# Fitting a nanobody to a GFA family protein

The site on this GFA family protein from Pseudomonadota posed a problem of mixed chemistry. Made largely of loops, it presented arginines alongside acidic residues, glycines with no side chain to grip, and a phenylalanine. The binder, a nanobody, had to accommodate both charged and nonpolar groups.

Target sequence: MIILGGCLCGRVRYRVDGSLGPLVYCHCVQCRKAQGVGFAANVPVPMHNFEIVTGTEFVKGYCASPDKTRYFCANCGAPLYSHVTGAANIRLRVGSVDGAPTLTPSAHIFMSSKAPWIMIADDLPQYPQREPGRN

Starting nanobody: QVQLVESGGGLVQAGGSLRLSCAASRSVSNILIMGWYRQAPGKQRELVADILSDGSTYYADSVKGRFTIARDNAKNTAYLQMNSLKPEDTAVYYCNALIEEDYYELLWGQGTQVTVSS

Folding the sequences together gives this model.
Amino acid sequence: MIILGGCLCGRVRYRVDGSLGPLVYCHCVQCRKAQGVGFAANVPVPMHNFEIVTGTEFVKGYCASPDKTRYFCANCGAPLYSHVTGAANIRLRVGSVDGAPTLTPSAHIFMSSKAPWIMIADDLPQYPQREPGRN
Amino acid sequence: QVQLVESGGGLVQAGGSLRLSCAASRSVSNILIMGWYRQAPGKQRELVADILSDGSTYYADSVKGRFTIARDNAKNTAYLQMNSLKPEDTAVYYCNALIEEDYYELLWGQGTQVTVSS
Repeated sequence: MIILGGCLCGRVRYRVDGSLGPLVYCHCVQCRKAQGVGFAANVPVPMHNFEIVTGTEFVKGYCASPDKTRYFCANCGAPLYSHVTGAANIRLRVGSVDGAPTLTPSAHIFMSSKAPWIMIADDLPQYPQREPGRN
Repeated sequence: QVQLVESGGGLVQAGGSLRLSCAASRSVSNILIMGWYRQAPGKQRELVADILSDGSTYYADSVKGRFTIARDNAKNTAYLQMNSLKPEDTAVYYCNALIEEDYYELLWGQGTQVTVSS
């Protein structure tokens, strides 16, 4: 299964060879600032399944904390993925995926910093911090 | 269904010029980016130049000042003017385009050989 995506301006294009993992909505303050919205919507993807097809020169990272880098397009600013040093998975920002892929929503995390203007109408598990079982 | 039609390659002596052309086979609603990559034997494909819908350009350091990319949005066509060609520019040149129809789609041309003899 091949999933394609990229940034807003088209300079960065990627592919995922495989399925996307469970969708997590992260309400932490860093994710809110990085996305410019009330949360980040992300999925785990094994690094070996993820490839930048074009525009590697335009992928820029920012480290808000020592172990985690958030990657975005240097030209248009669109967030793409994050990676924790040493982790086997990246966390792909699902808004960058082309089309309307089927995703499996799993949880809201870091609810202790949820924006009060975000209304949650689903029945997904809500955790004050990280979801159980994440490595 | 949409294809990129490439033209303009060939054999040229060092110091010469070629102009590559890349056109969408039919009208499309939006082309976000058009560009050229090149691949020499035994090397990885590398970005040469691109041009965004707003006219912003990028050039690899190896071609700056010698190559110029332009696009004609009305014709859905990009052009790569290659001047002061060097034997090191010998490669297959592939144009690409990211189009927006119902979804984003990255298209590649079939490639155009450029050979620069000394």

All structures and outcomes here were predicted rather than measured, and real binding may differ. Residues are numbered sequentially along each chain, without an antibody numbering scheme. Each mutant was made from the current lead, initially the starting nanobody, and compared with it.

## 1. Histidine in place of Leu98

Leu98, in the binder's CDR3, rested against target Gly10 and Arg13. With histidine there, the binder was predicted to bind far worse. No reliable pose emerged, but a polar ring was probably a poor substitute for leucine against glycine backbone and the hydrocarbon stem of an arginine.

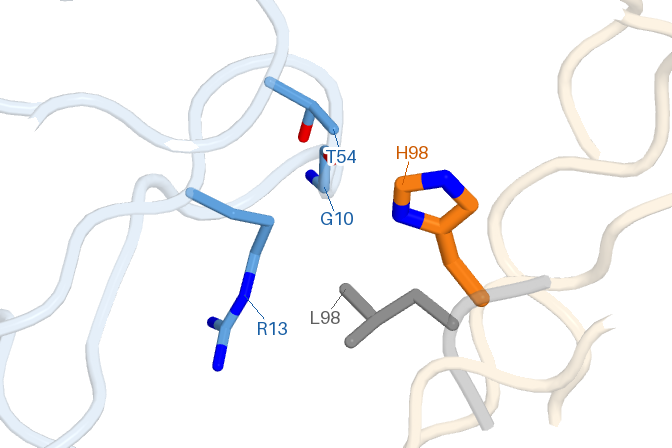
Histidine (orange) in place of Leu98 (gray), with target Gly10, Arg13 and Thr54 in blue. Dashes in these pictures mark polar contacts in a single prediction; only those that persist from model to model count as bonds in the text.

## 2. Histidine in place of Tyr58

Tyr58 in CDR2 lay against target Phe58. On this prediction, histidine made little difference to binding, and the edit was not kept.

His58 still met Phe58 and added packing and a hydrogen bond with target Glu57. Elsewhere, binder Tyr103 reached target Ala100, while binder Ile33, Leu47 and Leu98 lost touch with Arg11, Glu57 and Gly10, respectively. The gains and losses may have cancelled.

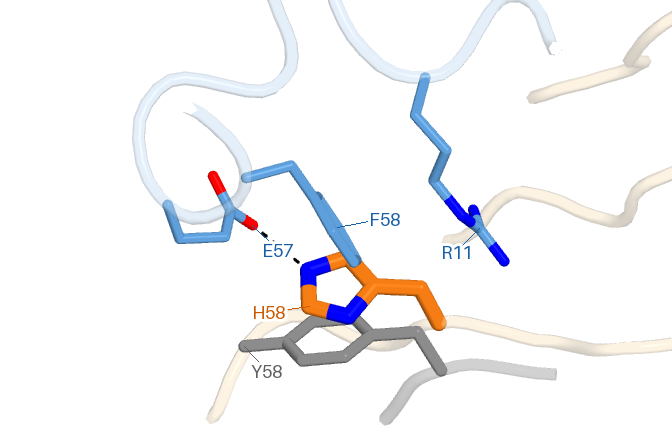
Histidine in place of Tyr58, with target Arg11, Glu57 and Phe58.

## 3. Tryptophan in place of Asp50

Asp50 in CDR2 formed a salt bridge with target Arg11. In the model, the tryptophan mutant seemed to bind far less strongly than the current lead. Its position on the target was uncertain. Losing the charge pair, adding a bulky ring, or both could have been responsible.

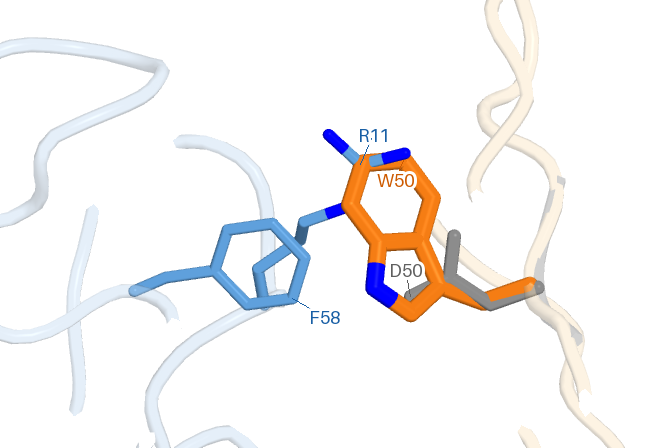
Tryptophan in place of Asp50, overlaid on the earlier design's pose, with target Arg11 and Phe58.

## 4. Isoleucine in place of Leu106

Leu106 in CDR3 leaned on target Arg13. Isoleucine was expected to render the binder less potent at binding than the current lead. The complex could not be modelled with confidence. Since these residues are the same size, the likelier problem was shape: isoleucine branches at the beta carbon, next to the backbone.

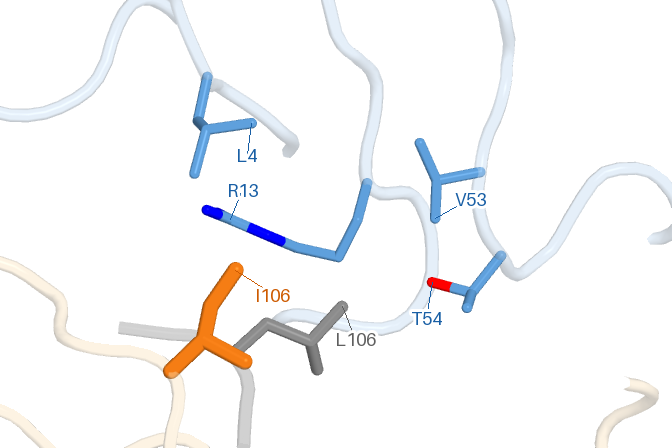
Isoleucine in place of Leu106, with target Leu4, Arg13, Val53 and Thr54.

## 5. Aspartate in place of Ser56

Ser56 in CDR2 only grazed target Arg11. Our calculations indicated that aspartate favored complex formation, and this mutant became the current lead.

Asp56 formed a salt bridge with Arg11, which already paired with binder Asp50. Arginine's broad, positively charged guanidinium group can engage carboxylates on different edges, which probably explained the gain.

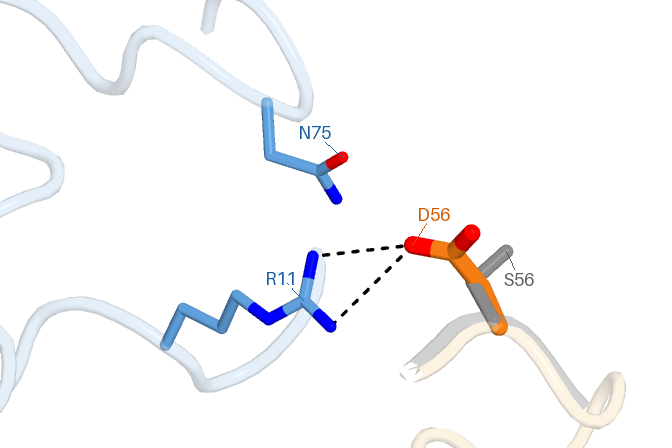
Aspartate in place of Ser56, with target Arg11 and Asn75.

## 6. Tryptophan in place of Tyr103

Tyr103 in CDR3 sat against target Gly99. With tryptophan there, predicted binding stayed about the same, and tyrosine was retained. Trp103 met the same glycine and found no new partner, so its larger ring apparently added nothing useful.

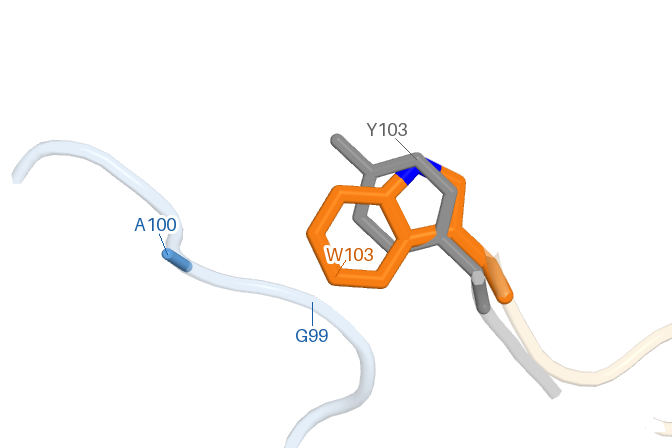
Tryptophan in place of Tyr103, with target Gly99 and Ala100.

## 7. Aspartate in place of Tyr58

The binder's Tyr58 still contacted target Phe58. On this prediction, aspartate made binding weaker.

Asp58 kept that contact but brought a negative charge close to target Glu57. Binder Leu47, Leu98 and Leu106 also parted from target Glu57, Gly10 and Arg13, respectively. Repulsion plausibly unsettled the interface, consistent with the earlier tolerance of histidine, a mostly neutral ring.

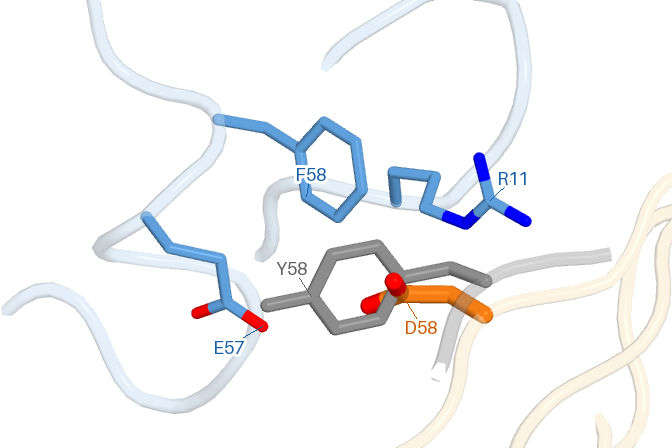
Aspartate in place of Tyr58, with target Arg11, Glu57 and Phe58.

## 8. Proline in place of Asp50

Binder Asp50 now shared target Arg11 with Asp56. The proline mutant appeared, by calculation, to bind far less strongly than the current lead, and it yielded no dependable pose. Proline may have distorted the backbone, but like tryptophan it also removed the carboxylate, suggesting that Asp56 could not stand in for this salt bridge.

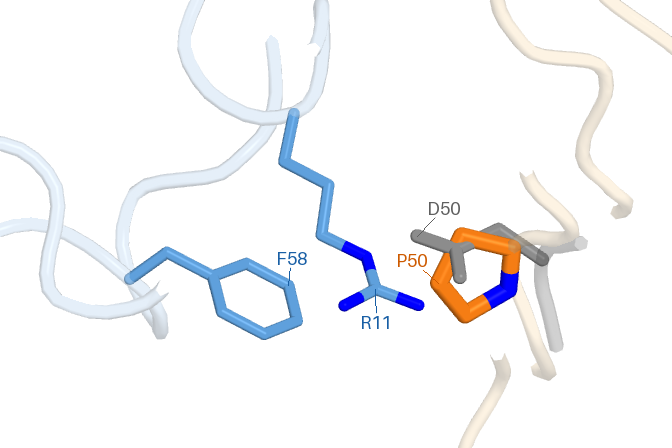
Proline in place of Asp50, overlaid on the earlier design's pose, with target Arg11 and Phe58.

## 9. Valine in place of Leu106

In the current lead, Leu106 lay alongside target Arg13. Valine was predicted to render the binder less potent at binding. Val106 only just reached the arginine. Shorter reach may have contributed, although beta branching was the feature it shared with isoleucine, which had also fared worse.

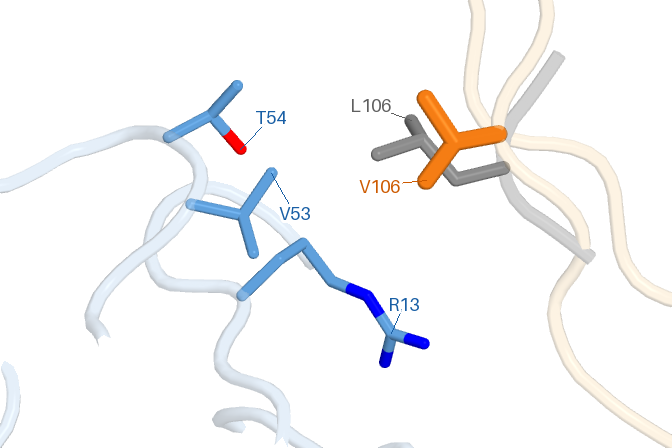
Valine in place of Leu106, with target Arg13, Val53 and Thr54.

## 10. Glutamate in place of Ile33

Ile33 in CDR1 nestled against target Gly10 and Arg11. Our calculations indicated that glutamate strongly disfavored complex formation. No trustworthy arrangement of the complex was found. Despite the nearby arginine, this position probably called for nonpolar packing, since burying a carboxylate is costly unless it meets a partner at the proper geometry.

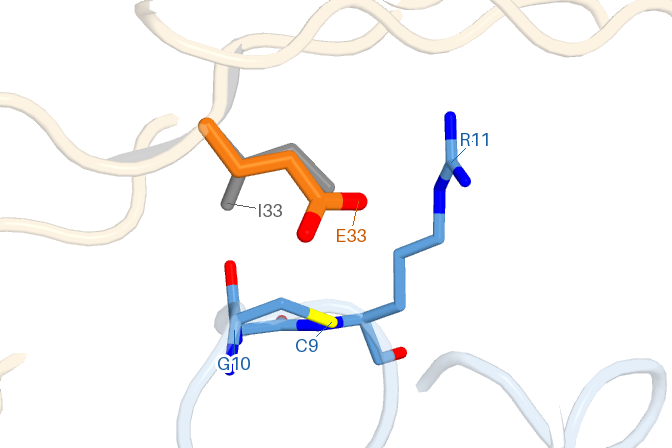
Glutamate in place of Ile33, overlaid on the earlier design's pose, with target Cys9, Gly10 and Arg11.

## 11. Leucine in place of Ile33

This edit exchanged the same isoleucine, against target Gly10 and Arg11, for its isomer. With leucine there, the binder was predicted to bind better, and the mutant, also carrying Asp56, became the current lead.

Leu33 kept the Arg11 contact and gave up Gly10, so contacts alone did not explain the gain. Its shape may simply have fitted with less strain.

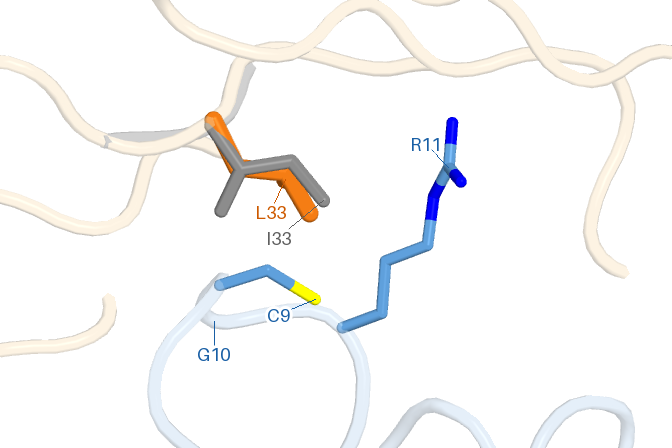
Leucine in place of Ile33, with target Cys9, Gly10 and Arg11.

## 12. Serine in place of Asp56

Binder Asp56, salt-bridged to target Arg11, was returned to the original serine. On this prediction, the reversal made binding weaker, so aspartate stayed. Ser56 again made only glancing contact with Arg11, supporting the inference that the salt bridge remained valuable with Leu33 present.

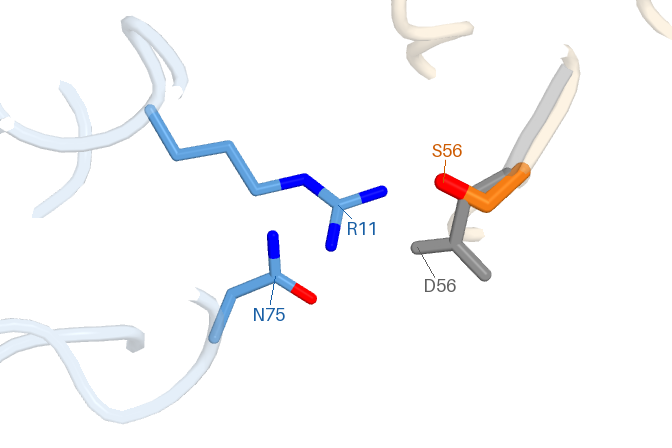
Serine in place of Asp56, with target Arg11 and Asn75.

## 13. Alanine in place of Leu52

Leu52 in CDR2 touched target Cys9 and Arg11. In the model, the alanine mutant seemed to bind less strongly than the current lead. Ala52 lost Cys9 and scarcely reached Arg11, while binder Tyr104 came away from target Arg13. A methyl group was probably too small to cover this part of the loop.

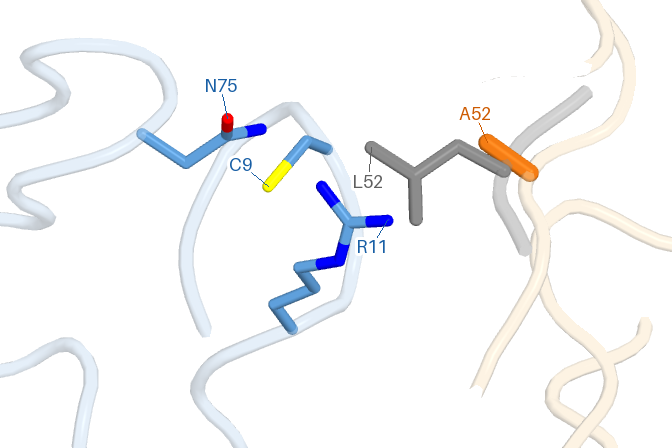
Alanine in place of Leu52, with target Cys9, Arg11 and Asn75.

## 14. Tyrosine in place of Leu52

Here an aromatic side chain replaced the leucine spanning target Cys9 and Arg11. The edit was expected to leave the binder less potent at binding than the current lead.

Tyr52 held Cys9 but lost Arg11, although binder Tyr104 gained contacts with target Leu8 and Gly10. Both edits at position 52 gave up close packing on Arg11, a plausible common cause.

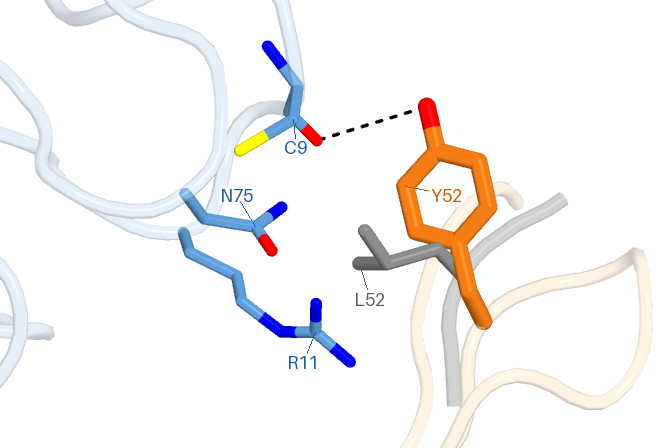
Tyrosine in place of Leu52, with target Cys9, Arg11 and Asn75.

## 15. Methionine in place of Leu106

By this stage, binder Leu106 only brushed target Val53 and Thr54. Our calculations indicated that methionine was roughly neutral toward complex formation, and leucine stayed. Met106 lightly touched target Arg13 and Thr54. Tolerance of this unbranched chain fitted the idea that beta branching had hindered isoleucine and valine, though those were tested in earlier leads.

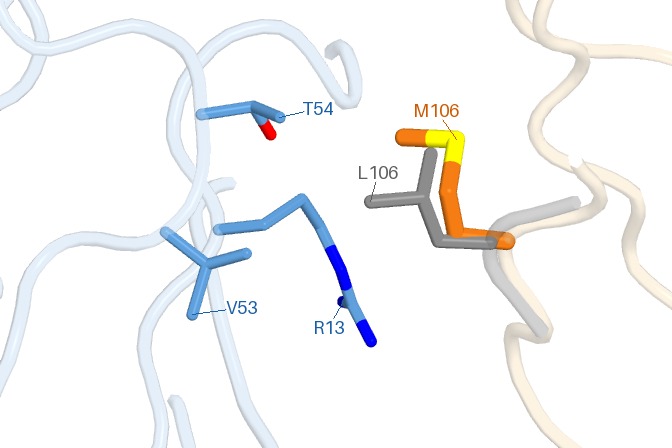
Methionine in place of Leu106, with target Arg13, Val53 and Thr54.

## 16. Glycine in place of Tyr103

In the current lead, Tyr103 had no persistent contact with the target. With glycine there, the binder was predicted to bind better, and the edit was kept.

Gly103 made no lasting contact either, and binder Tyr104 lost its packing against target Arg13, so the contacts did not account for the result. Glycine may have allowed CDR3 a more comfortable backbone conformation.

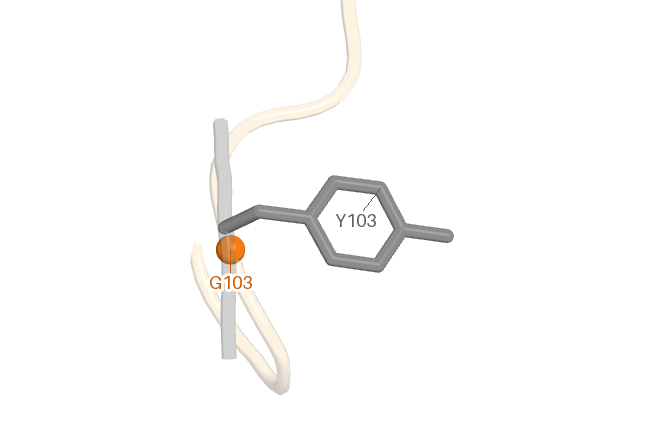
Glycine in place of Tyr103, with no target residue near enough to be drawn.

## The resulting design

The best design overall combined leucine in place of Ile33, aspartate in place of Ser56 and glycine in place of Tyr103. It was predicted to bind far better than the starting nanobody, and its interface was modelled with confidence.

Final nanobody: QVQLVESGGGLVQAGGSLRLSCAASRSVSNILLMGWYRQAPGKQRELVADILSDGDTYYADSVKGRFTIARDNAKNTAYLQMNSLKPEDTAVYYCNALIEEDGYELLWGQGTQVTVSS

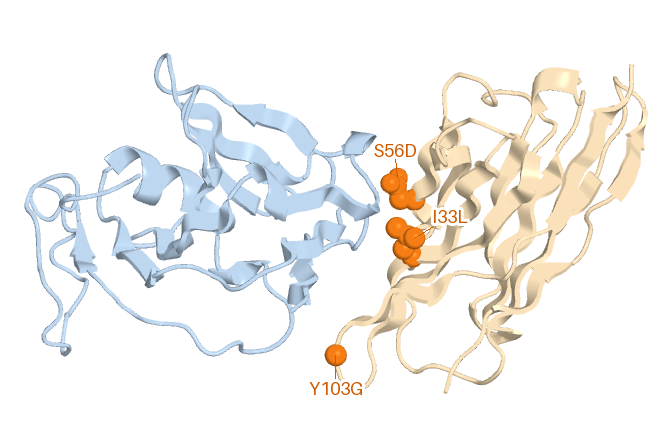
The whole final complex, with the target pale blue, the binder pale orange and the side chains that differ from the start as orange spheres.

## What this target wants from a binder

The predictions favored surrounding target Arg11 with both charge and nonpolar packing: aspartates at binder positions 50 and 56 for salt bridges, and leucines at 33 and 52. In the final model, Asp56 also made a backbone hydrogen bond to that arginine. Leucine was preferred to histidine at binder position 98, against target Gly10 and Arg13, while tyrosine or histidine served at 58, beside target Phe58.

Other final contacts came from positions that were never varied. Framework Tyr37 and Trp108 met target Thr54, with Tyr37 also hydrogen-bonding to the Gly55 backbone. Binder Leu47 lay against target Glu57, and binder Tyr104 against target Asp98. At the margins, the predictions favored glycine at binder position 103 and leucine or methionine at 106.

They disfavored removing either aspartate, alanine or tyrosine at 52, and beta-branched residues at 106. Negative charge appeared to help only where it could pair with Arg11, and was best avoided at the packing position 33 and at 58, next to target Glu57.